Mutating a minibinder against a putative DinB protein

The target is the putative damage-inducible protein DinB from Dinghuibacter.

Target sequence: MKQHFLRLFDYDHVANGLIVTALRDAPPTGNDRPQVLMAHLLASSYSWLLRCQGKSSLSVDLWPKPHWGEMESLKESNAQGWKAYLESTTDFEEKLTYQNQSGKTYTNVVGDLLAHVINHGTHHRAQIGQLLKEGGLAHLPVTDYIAYLRLKGL

Starting binder sequence: MKKIDLDEFINFDFSKPGPSFNLIYESGAVRLVINAFKQPDGSVIVFIFGRYGEKEFNAVELSKEEAIEKIEEIIKKLEELEKKR

The predicted pose of the binder on its target:
């Protein structure tokens, strides 16, 4: 389980980098919705990292105004933080109890929460890609998981 | 603006397996986020985001010593910008 999740979260980081590059390369449209979604994707991942680490996530704004520097810093720190968490994790079937932003308590299996973070990233990257294409970006980055595996020789 | 306590970062014990440091400070127009992690080789890697309104002060992939200097610099800039309001 550990090596599988390490690979998935490396994929998530690579895919996020491709989307950030596409966001910077896209023609300006006056609409920042793609950047808002990217900022949300990164903030949501950070919130889950804190919860998995047994820390409060209440201070995380899930829908921040997009700022390039913050997005870059959070993308890099999320990648490192998930790597460190996964390397120290011994039981992916263990249950985690956490609170959401409204203070409501939930309990879920750690492996399912990790899967949710990966699925949530794929969900929002697809939304961003569609918006960028509609806004005139000629070539979308290839963010399919199988493309990542082929690139890495896996 | 509540004073940001750099001593918490300086004194954090990274000697334990898999430790991480996270700080999120937000007050008015000021925002500071510090994330630090122990790498497999035992070294510490630090990521910093500072912002006052729309003005950003960022650093990534710093050593602990570089981060201490950078955090002090960023806090000074944030305090200067807040005094001008």
């Amino acid at each position: 389980m550990k090596q599988h999740f390490l690979r998935l979260f490396d994929y998530d980081h690579v895919a996020n980098g491709l989307i950030v590059t596409a966001l910077r390369d896209a023609p300006p449209t006056g609409n920042d919705r793609p950047q808002v979604l990217m900022a949300h994707l990164l903030a949501s991942s950070y919130s889950w990292l804190l919860r998995c680490q047994g820390k409060s996530s209440l201070s995380v704004d899930l829908w921040p105004k997009p700022h390039w520097g913050e997005m870059e810093s959070l993308k890099e720190s999320n990648a490192q933080g998930w790597k460190a968490y996964l390397e120290s994790t011994t039981d992916f079937e263990e249950k985690l109890t956490y609170q959401n932003q409204s203070g409501k308590t939930y309990t879920n299996v750690v492996g399912d929460l990790l899967a949710h973070v990966i699925n949530h990233g794929t969900h929002h990257r697809a939304q961003i890609g569609q918006l960028l294409k509609e806004g005139g970006l000629a070539h979308l980055p290839v963010t399919d998981y199988i493309a990542y595996l082929r690139l890495k020789g896996l | 603006m509540k004073k940001i306590d750099l001593d918490e970062f300086i004194n954090f014990d990274f000697s334990k397996p898999g430790p991480s440091f996270n700080l999120i400070y937000e007050s008015g127009a000021v925002r500071l986020v510090i994330n630090a992690f122990k790498q497999p080789d035992g070294s510490v890697i630090v990521f910093i985001f500072g912002r006052y309104g729309e003005k950003e002060f960022n650093a990534v992939e710093l050593s602990k010593e570089e981060a201490i200097e950078k955090i002090e610099e960023i806090i000074k800039k944030l305090e200067e910008l807040e005094k001008k309001r």

All structures here are computer models, and the binding outcomes are predictions drawn from them, not measurements.

1. The first mutant was V60E, on the binder's fourth strand, where Val60 rested against the target's Ser73. Predicted binding after V60E was about unchanged. The longer glutamate lay against the target's Glu76 instead, and binder Asn58 traded its packing on target Gly69 for a hydrogen bond to that residue's backbone. These exchanges may have roughly cancelled, and the starting design remained the running best.

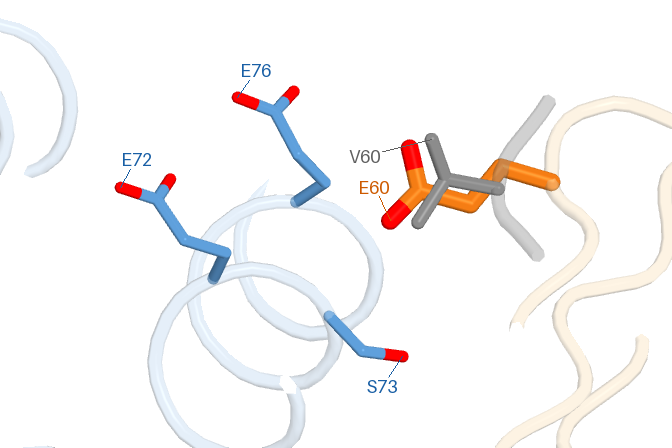
V60E beside target Glu72, Ser73 and Glu76, with the old side chain in gray, the new one in orange and the target's residues in blue. Each close-up shows one of several predicted models, with close polar atoms joined by dashes; the text counts only contacts that most of the models share.

2. Q39E changed a second-strand glutamine that only grazed the target's Gln80. The mutation likely disfavors complex formation, and it was dropped. Glu39 grazed Gln80 in the same way, but binder Glu56 lost its hydrogen bond to the backbone of target Glu70. Extra negative charge may be unwelcome near a target helix carrying Glu76 and Glu87.

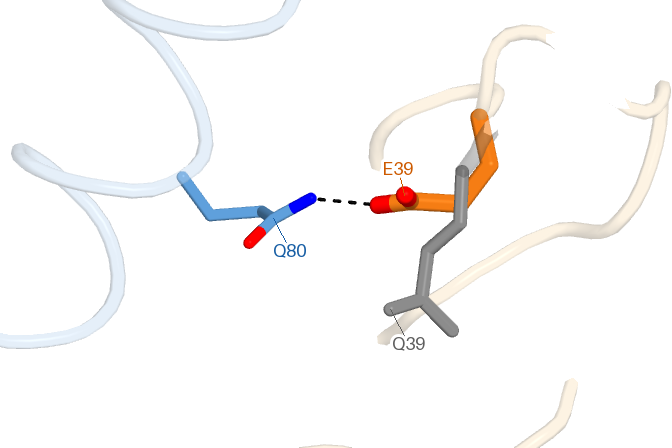
Q39E with target Gln80.

3. I24M replaced a first-strand isoleucine that sat against the target's Tyr46. This lowered predicted affinity and was not kept. Methionine held on to Tyr46 and also reached target Val60, while binder Glu56 again lost its bond to the Glu70 backbone. Wider reach did not help, perhaps because a flexible methionine suits a strand less well than a β-branched isoleucine.

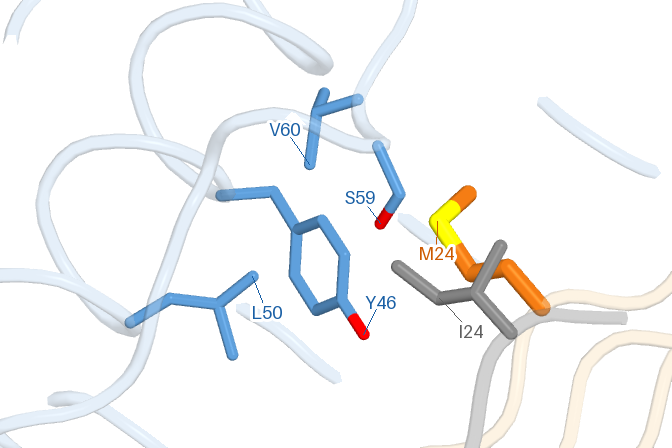
I24M among target Tyr46, Leu50, Ser59 and Val60.

4. F21Q altered Phe21, a first-strand binder residue that just brushed the target's Lys55. The computed verdict on binding was much worse, so Phe21 stayed. The mutant could not be placed reliably on the target, which so faint a contact does not explain. Side chains alternate sides along a strand, and binder Ser20 and Asn22 faced the target, so Phe21 probably supported the binder's own core.

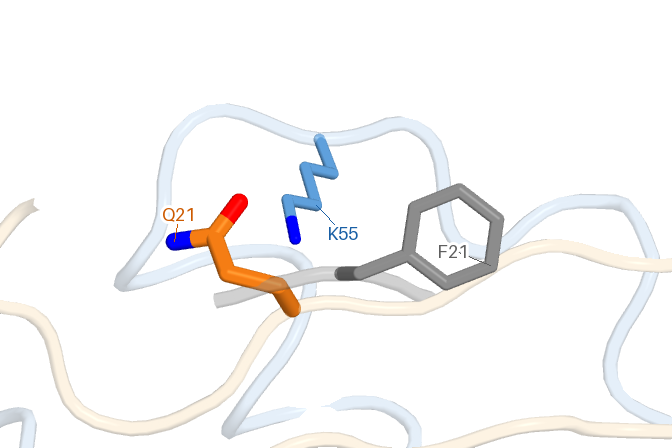
F21Q near target Lys55, overlaid on the earlier design's pose.

5. P40A changed a binder loop proline in glancing contact with the target's Glu87. Following P40A, predicted binding was enhanced, and this mutant became the running best. Alanine made just as little contact with Glu87, but binder Glu56 now also nestled against target Gly69. Removing the rigid proline may have let the sheet settle more comfortably.

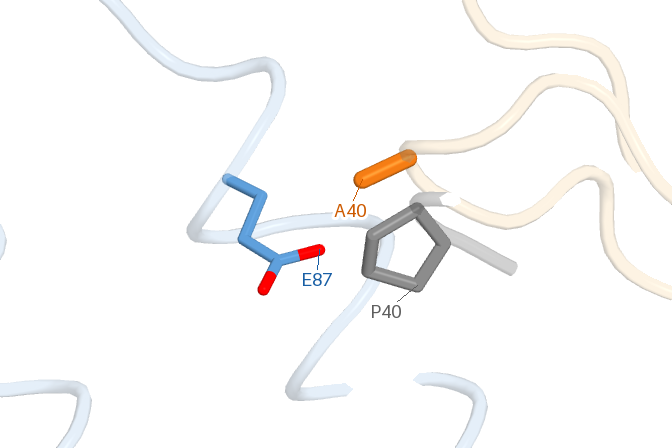
P40A with target Glu87.

6. N58V came next, at a fourth-strand asparagine lying against the target's Gly69. Modelled binding improved, and the mutation was carried forward with P40A. Valine covered the same glycine. Because glycine has no side chain, it leaves a shallow patch on the target helix, which a compact nonpolar group plausibly fits better than an amide. Valine also favors strand conformations.

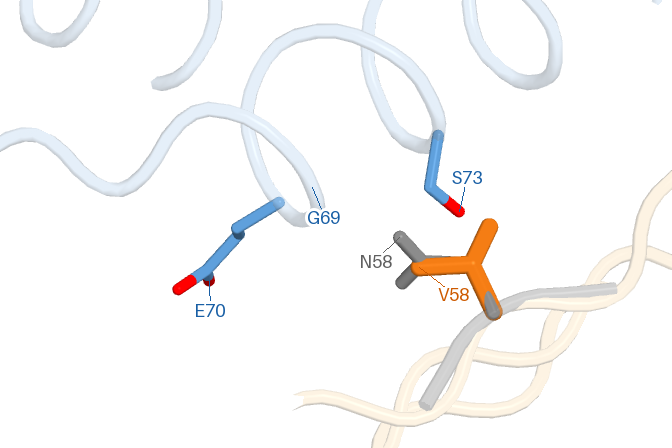
N58V facing target Gly69, Glu70 and Ser73.

7. F47Y+V60E+E61K changed the third and fourth strands together. Binder Phe47 lay across the target's Glu76, Ser77 and Gln80, Val60 by now only skimmed target Ser73, and Glu61 sat close to the like charge of Glu76. The combination likely favors complex formation, and it became the running best. Tyr47 kept the same partners, Glu60 leaned on Glu76, Lys61 made no lasting target contact, and binder Phe37 lost contact with target Leu49. Relief of the repulsion at position 61 is a plausible reason, but no mutation can be credited individually, and V60E alone had been neutral in the starting design.

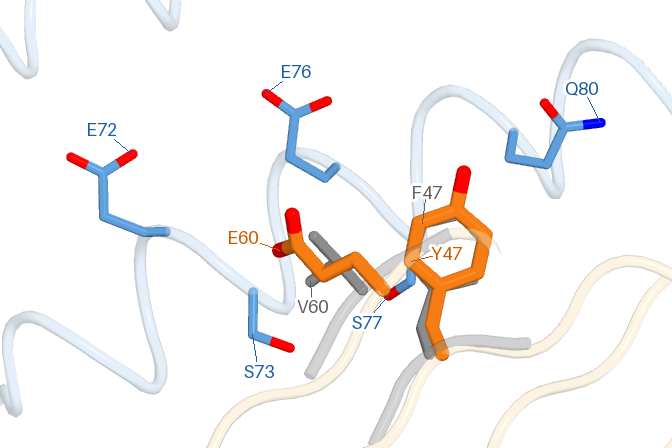
F47Y and V60E along target Glu72, Ser73, Glu76, Ser77 and Gln80.

8. In F21N+I24V+K55V, binder Phe21 had brushed the target's Lys55, Ile24 had rested on target Tyr46 and Ser59, and the binder's own Lys55 had no stable partner across the interface. Predicted affinity fell sharply, and the set was discarded. No dependable bound arrangement emerged. Given the F21Q result, another polar residue at position 21 is the natural suspect, although the other mutations may have contributed.

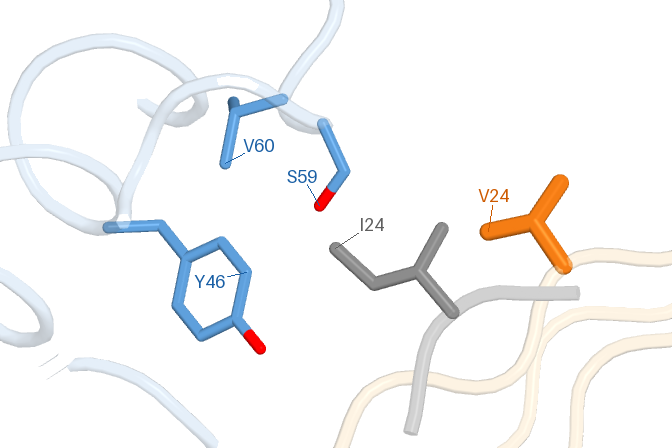
I24V with target Tyr46, Ser59 and Val60.

9. N35L+Q39H+Y47L involved the binder's two middle strands. Asn35 had both hydrogen-bonded to and pressed against the target's Tyr46, Gln39 had grazed target Gln80, and Tyr47 had covered target Glu76, Ser77 and Gln80. The modelled verdict was far weaker binding, and none of these was kept. The model gave no trustworthy complex. Leucine can neither make the asparagine's hydrogen bond nor offer a flat ring, so either loss could have mattered, as could His39.

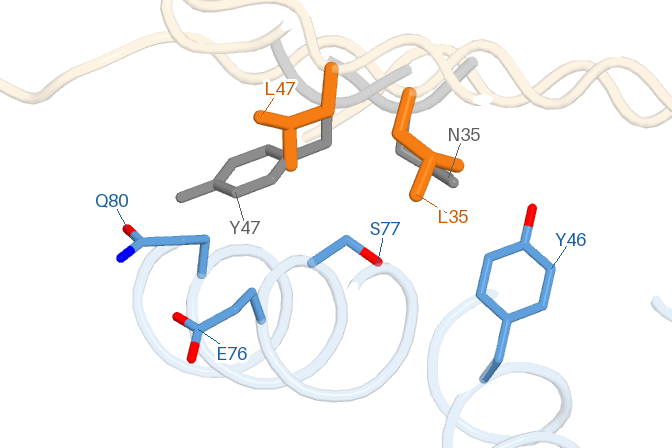
Y47L and N35L opposite target Tyr46, Glu76, Ser77 and Gln80.

10. I71L was a conservative swap in the binder's second helix, at a residue with no persistent target contact. Following I71L, computed binding was essentially unaltered, and the running best stood. Leucine did not engage the target either, and presumably filled much the same space as isoleucine.

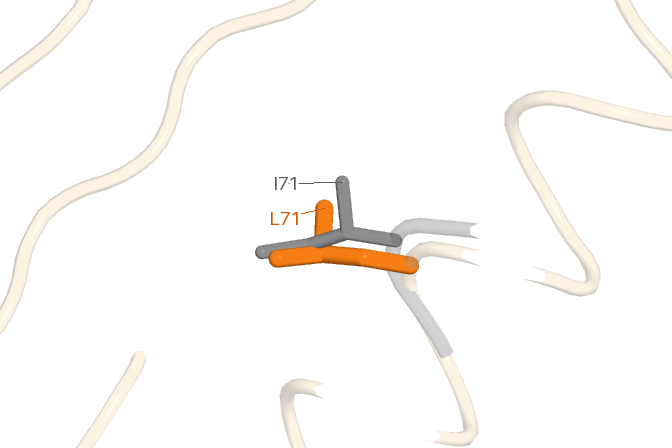
I71L, with no target residue close enough to draw.

11. P19A changed a loop proline just before the binder's first strand, also without a regular target contact. Predicted binding after P19A improved, making this the running best. Alanine gained no contact of its own, so the contacts do not explain the result. A freer backbone might have helped position neighboring Ser20, which hydrogen-bonded to the target's Gln53 and Lys55.

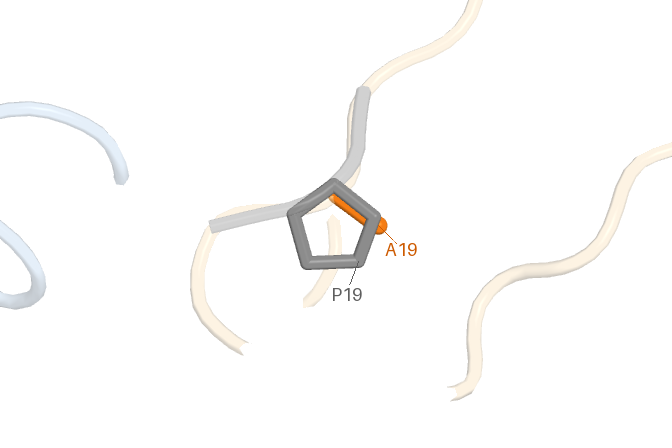
P19A, with no target residue within drawing range.

12. I24F+A40Y+E56N was spread across the binder. Ile24 had sat against the target's Tyr46 and Ser59, Ala40 had skimmed target Glu87, and Glu56 had lain on target Gly69 while hydrogen-bonding to its backbone. This set likely disfavors complex formation strongly, and it was dropped. Phe24 lost Tyr46 and only brushed Ser59, while the shorter Asn56 merely grazed target His67 and Gly69. There were gains too: Tyr40 leaned on Glu87, binder Asn22 hydrogen-bonded to target Lys55, and binder Arg51 formed a salt bridge with target Glu70. The losses at positions 24 and 56 probably outweighed them, though the mutations were not tested separately.

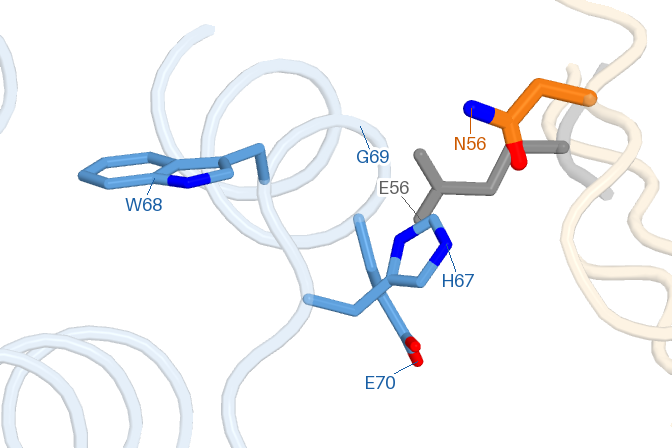
E56N near target His67, Trp68, Gly69 and Glu70.

13. F37Y added a hydroxyl to a second-strand ring that lay over the target's Ser77, Gln80 and Gly81. This kept predicted affinity about the same, and the running best retained Phe37. Tyrosine held Gln80 and Gly81 but exchanged Ser77 for target Leu49, and binder Asn22 gained a hydrogen bond to target Lys55. Either ring seems able to cover this patch.

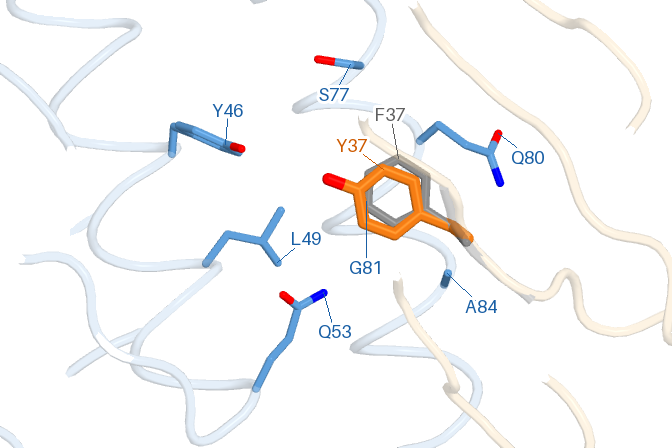
F37Y among target Leu49, Ser77, Gln80 and Gly81.

14. In A40E+E54Y+E60D, binder Ala40 had lightly touched the target's Glu87, Glu54 had made a salt bridge from its loop to target Lys65, and Glu60 had rested against target Glu76. The predicted verdict on binding was much worse, and the set was rejected. The mutant's position on the target was left uncertain. Putting an acid near Glu87, removing the salt bridge and shortening residue 60 could each have hurt, and their shares cannot be separated.

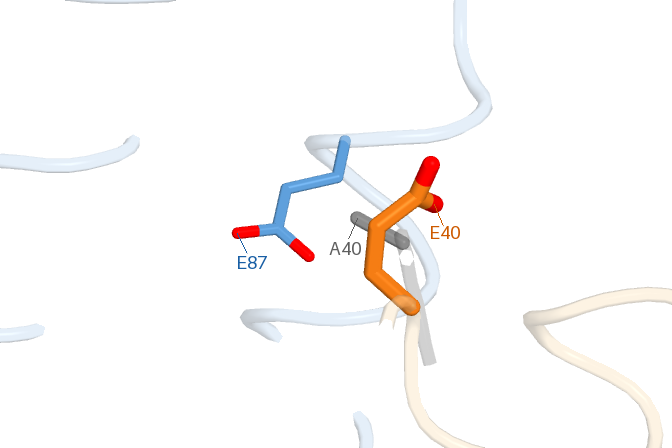
A40E near target Glu87, overlaid on the earlier design's pose.

15. Q39L+Y47Q+F49R changed binder Gln39, which grazed the target's Gln80, and two third-strand rings. Tyr47 had covered target Glu76, Ser77 and Gln80, and Phe49 had covered target Gly69, Glu70 and Ser73. Following these mutations, expected binding was greatly reduced, and they were not adopted. No reliable complex was found. Arginine might seem a match for the target's glutamates, but losing both rings probably removed much of the surface that fitted the helix.

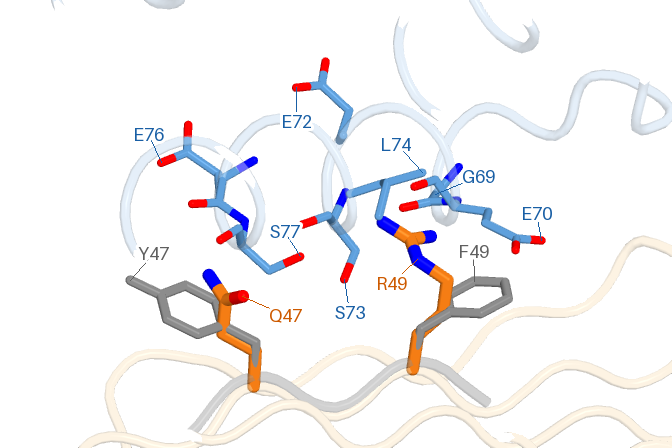
F49R and Y47Q along target Gly69, Glu70, Ser73, Glu76 and Ser77, overlaid on the earlier design's pose.

16. Y47Q was then tested alone, replacing the binder ring that spanned the target's Glu76, Ser77 and Gln80. Predicted binding was greatly reduced, so Tyr47 stayed. Again the binder had no convincing placement. This mutation was therefore enough to account for the previous result, which leaves the effects of Q39L and F49R unknown. Although those target residues are polar, they seem to need a broad ring lying across them, which phenylalanine and tyrosine both supplied.

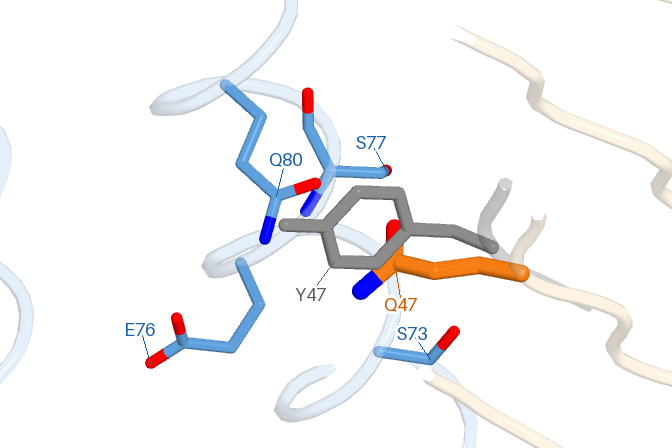
Y47Q opposite target Ser73, Glu76, Ser77 and Gln80.

17. N22H changed a first-strand asparagine resting against the target's Leu50. It likely leaves complex formation about unaffected, and it was not carried forward. Histidine kept Leu50 and also reached target Lys55, suggesting that this spot had room for a larger side chain but gained little from one.

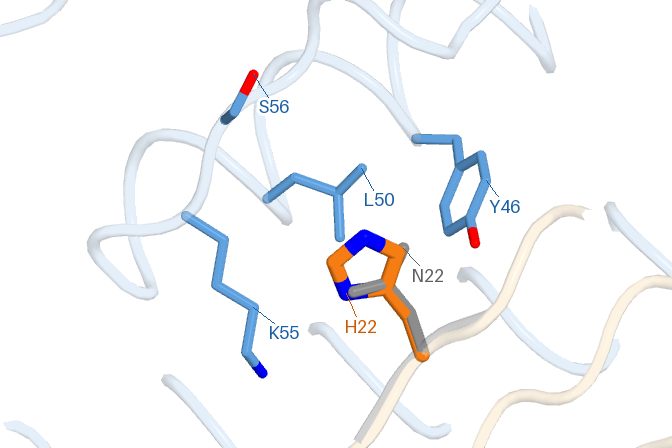
N22H with target Tyr46, Leu50, Lys55 and Ser56.

The best design overall was mutant 11, which carried P19A+P40A+F47Y+N58V+V60E+E61K. It was predicted to bind far better than the starting design, with a confidently modelled interface.

Final binder sequence: MKKIDLDEFINFDFSKPGASFNLIYESGAVRLVINAFKQADGSVIVYIFGRYGEKEFVAEKLSKEEAIEKIEEIIKKLEELEKKR

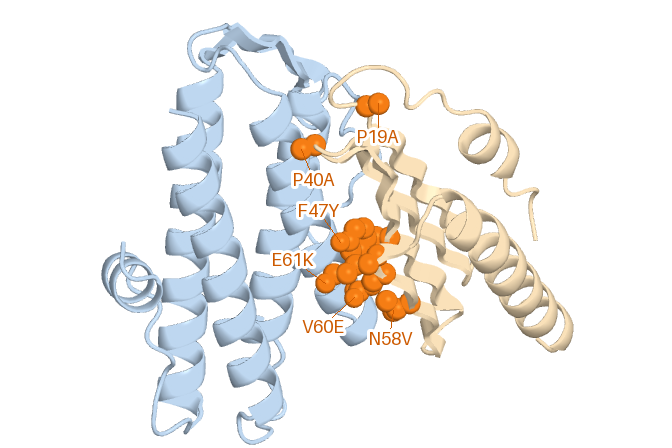
The whole final complex, with the target in pale blue, the binder in pale orange and the side chains that differ from the start as orange spheres.

For this target, the predictions favor a sheet that lays flat or compact side chains along the helix running from Gly69 to Glu87. On the binder, that means an aromatic ring at position 47, phenylalanine or tyrosine at 37, and valine at 58 over the target's Gly69. Binder Phe49, Ile45 and Glu60 also lay against this helix, though their individual importance was not established. Around the target's Tyr46, the models favor keeping binder Ile24 and the hydrogen-bonding Asn35, with asparagine or histidine at 22 against target Leu50.

The best design also retained its polar contacts, pairing binder Ser20 with target Gln53 and Lys55, binder Arg31 with target Glu70, binder Glu54 with target Lys65, and binder Glu56 with the backbone of target Gly69. In the binder's loops, the predictions prefer alanine to proline at 19 and 40. They argue against glutamine at 47, methionine at 24, glutamate at 39 and a polar replacement for Phe21, despite its faint target contact. More tentatively, they favor removing the acid at binder position 61, near the target's Glu76.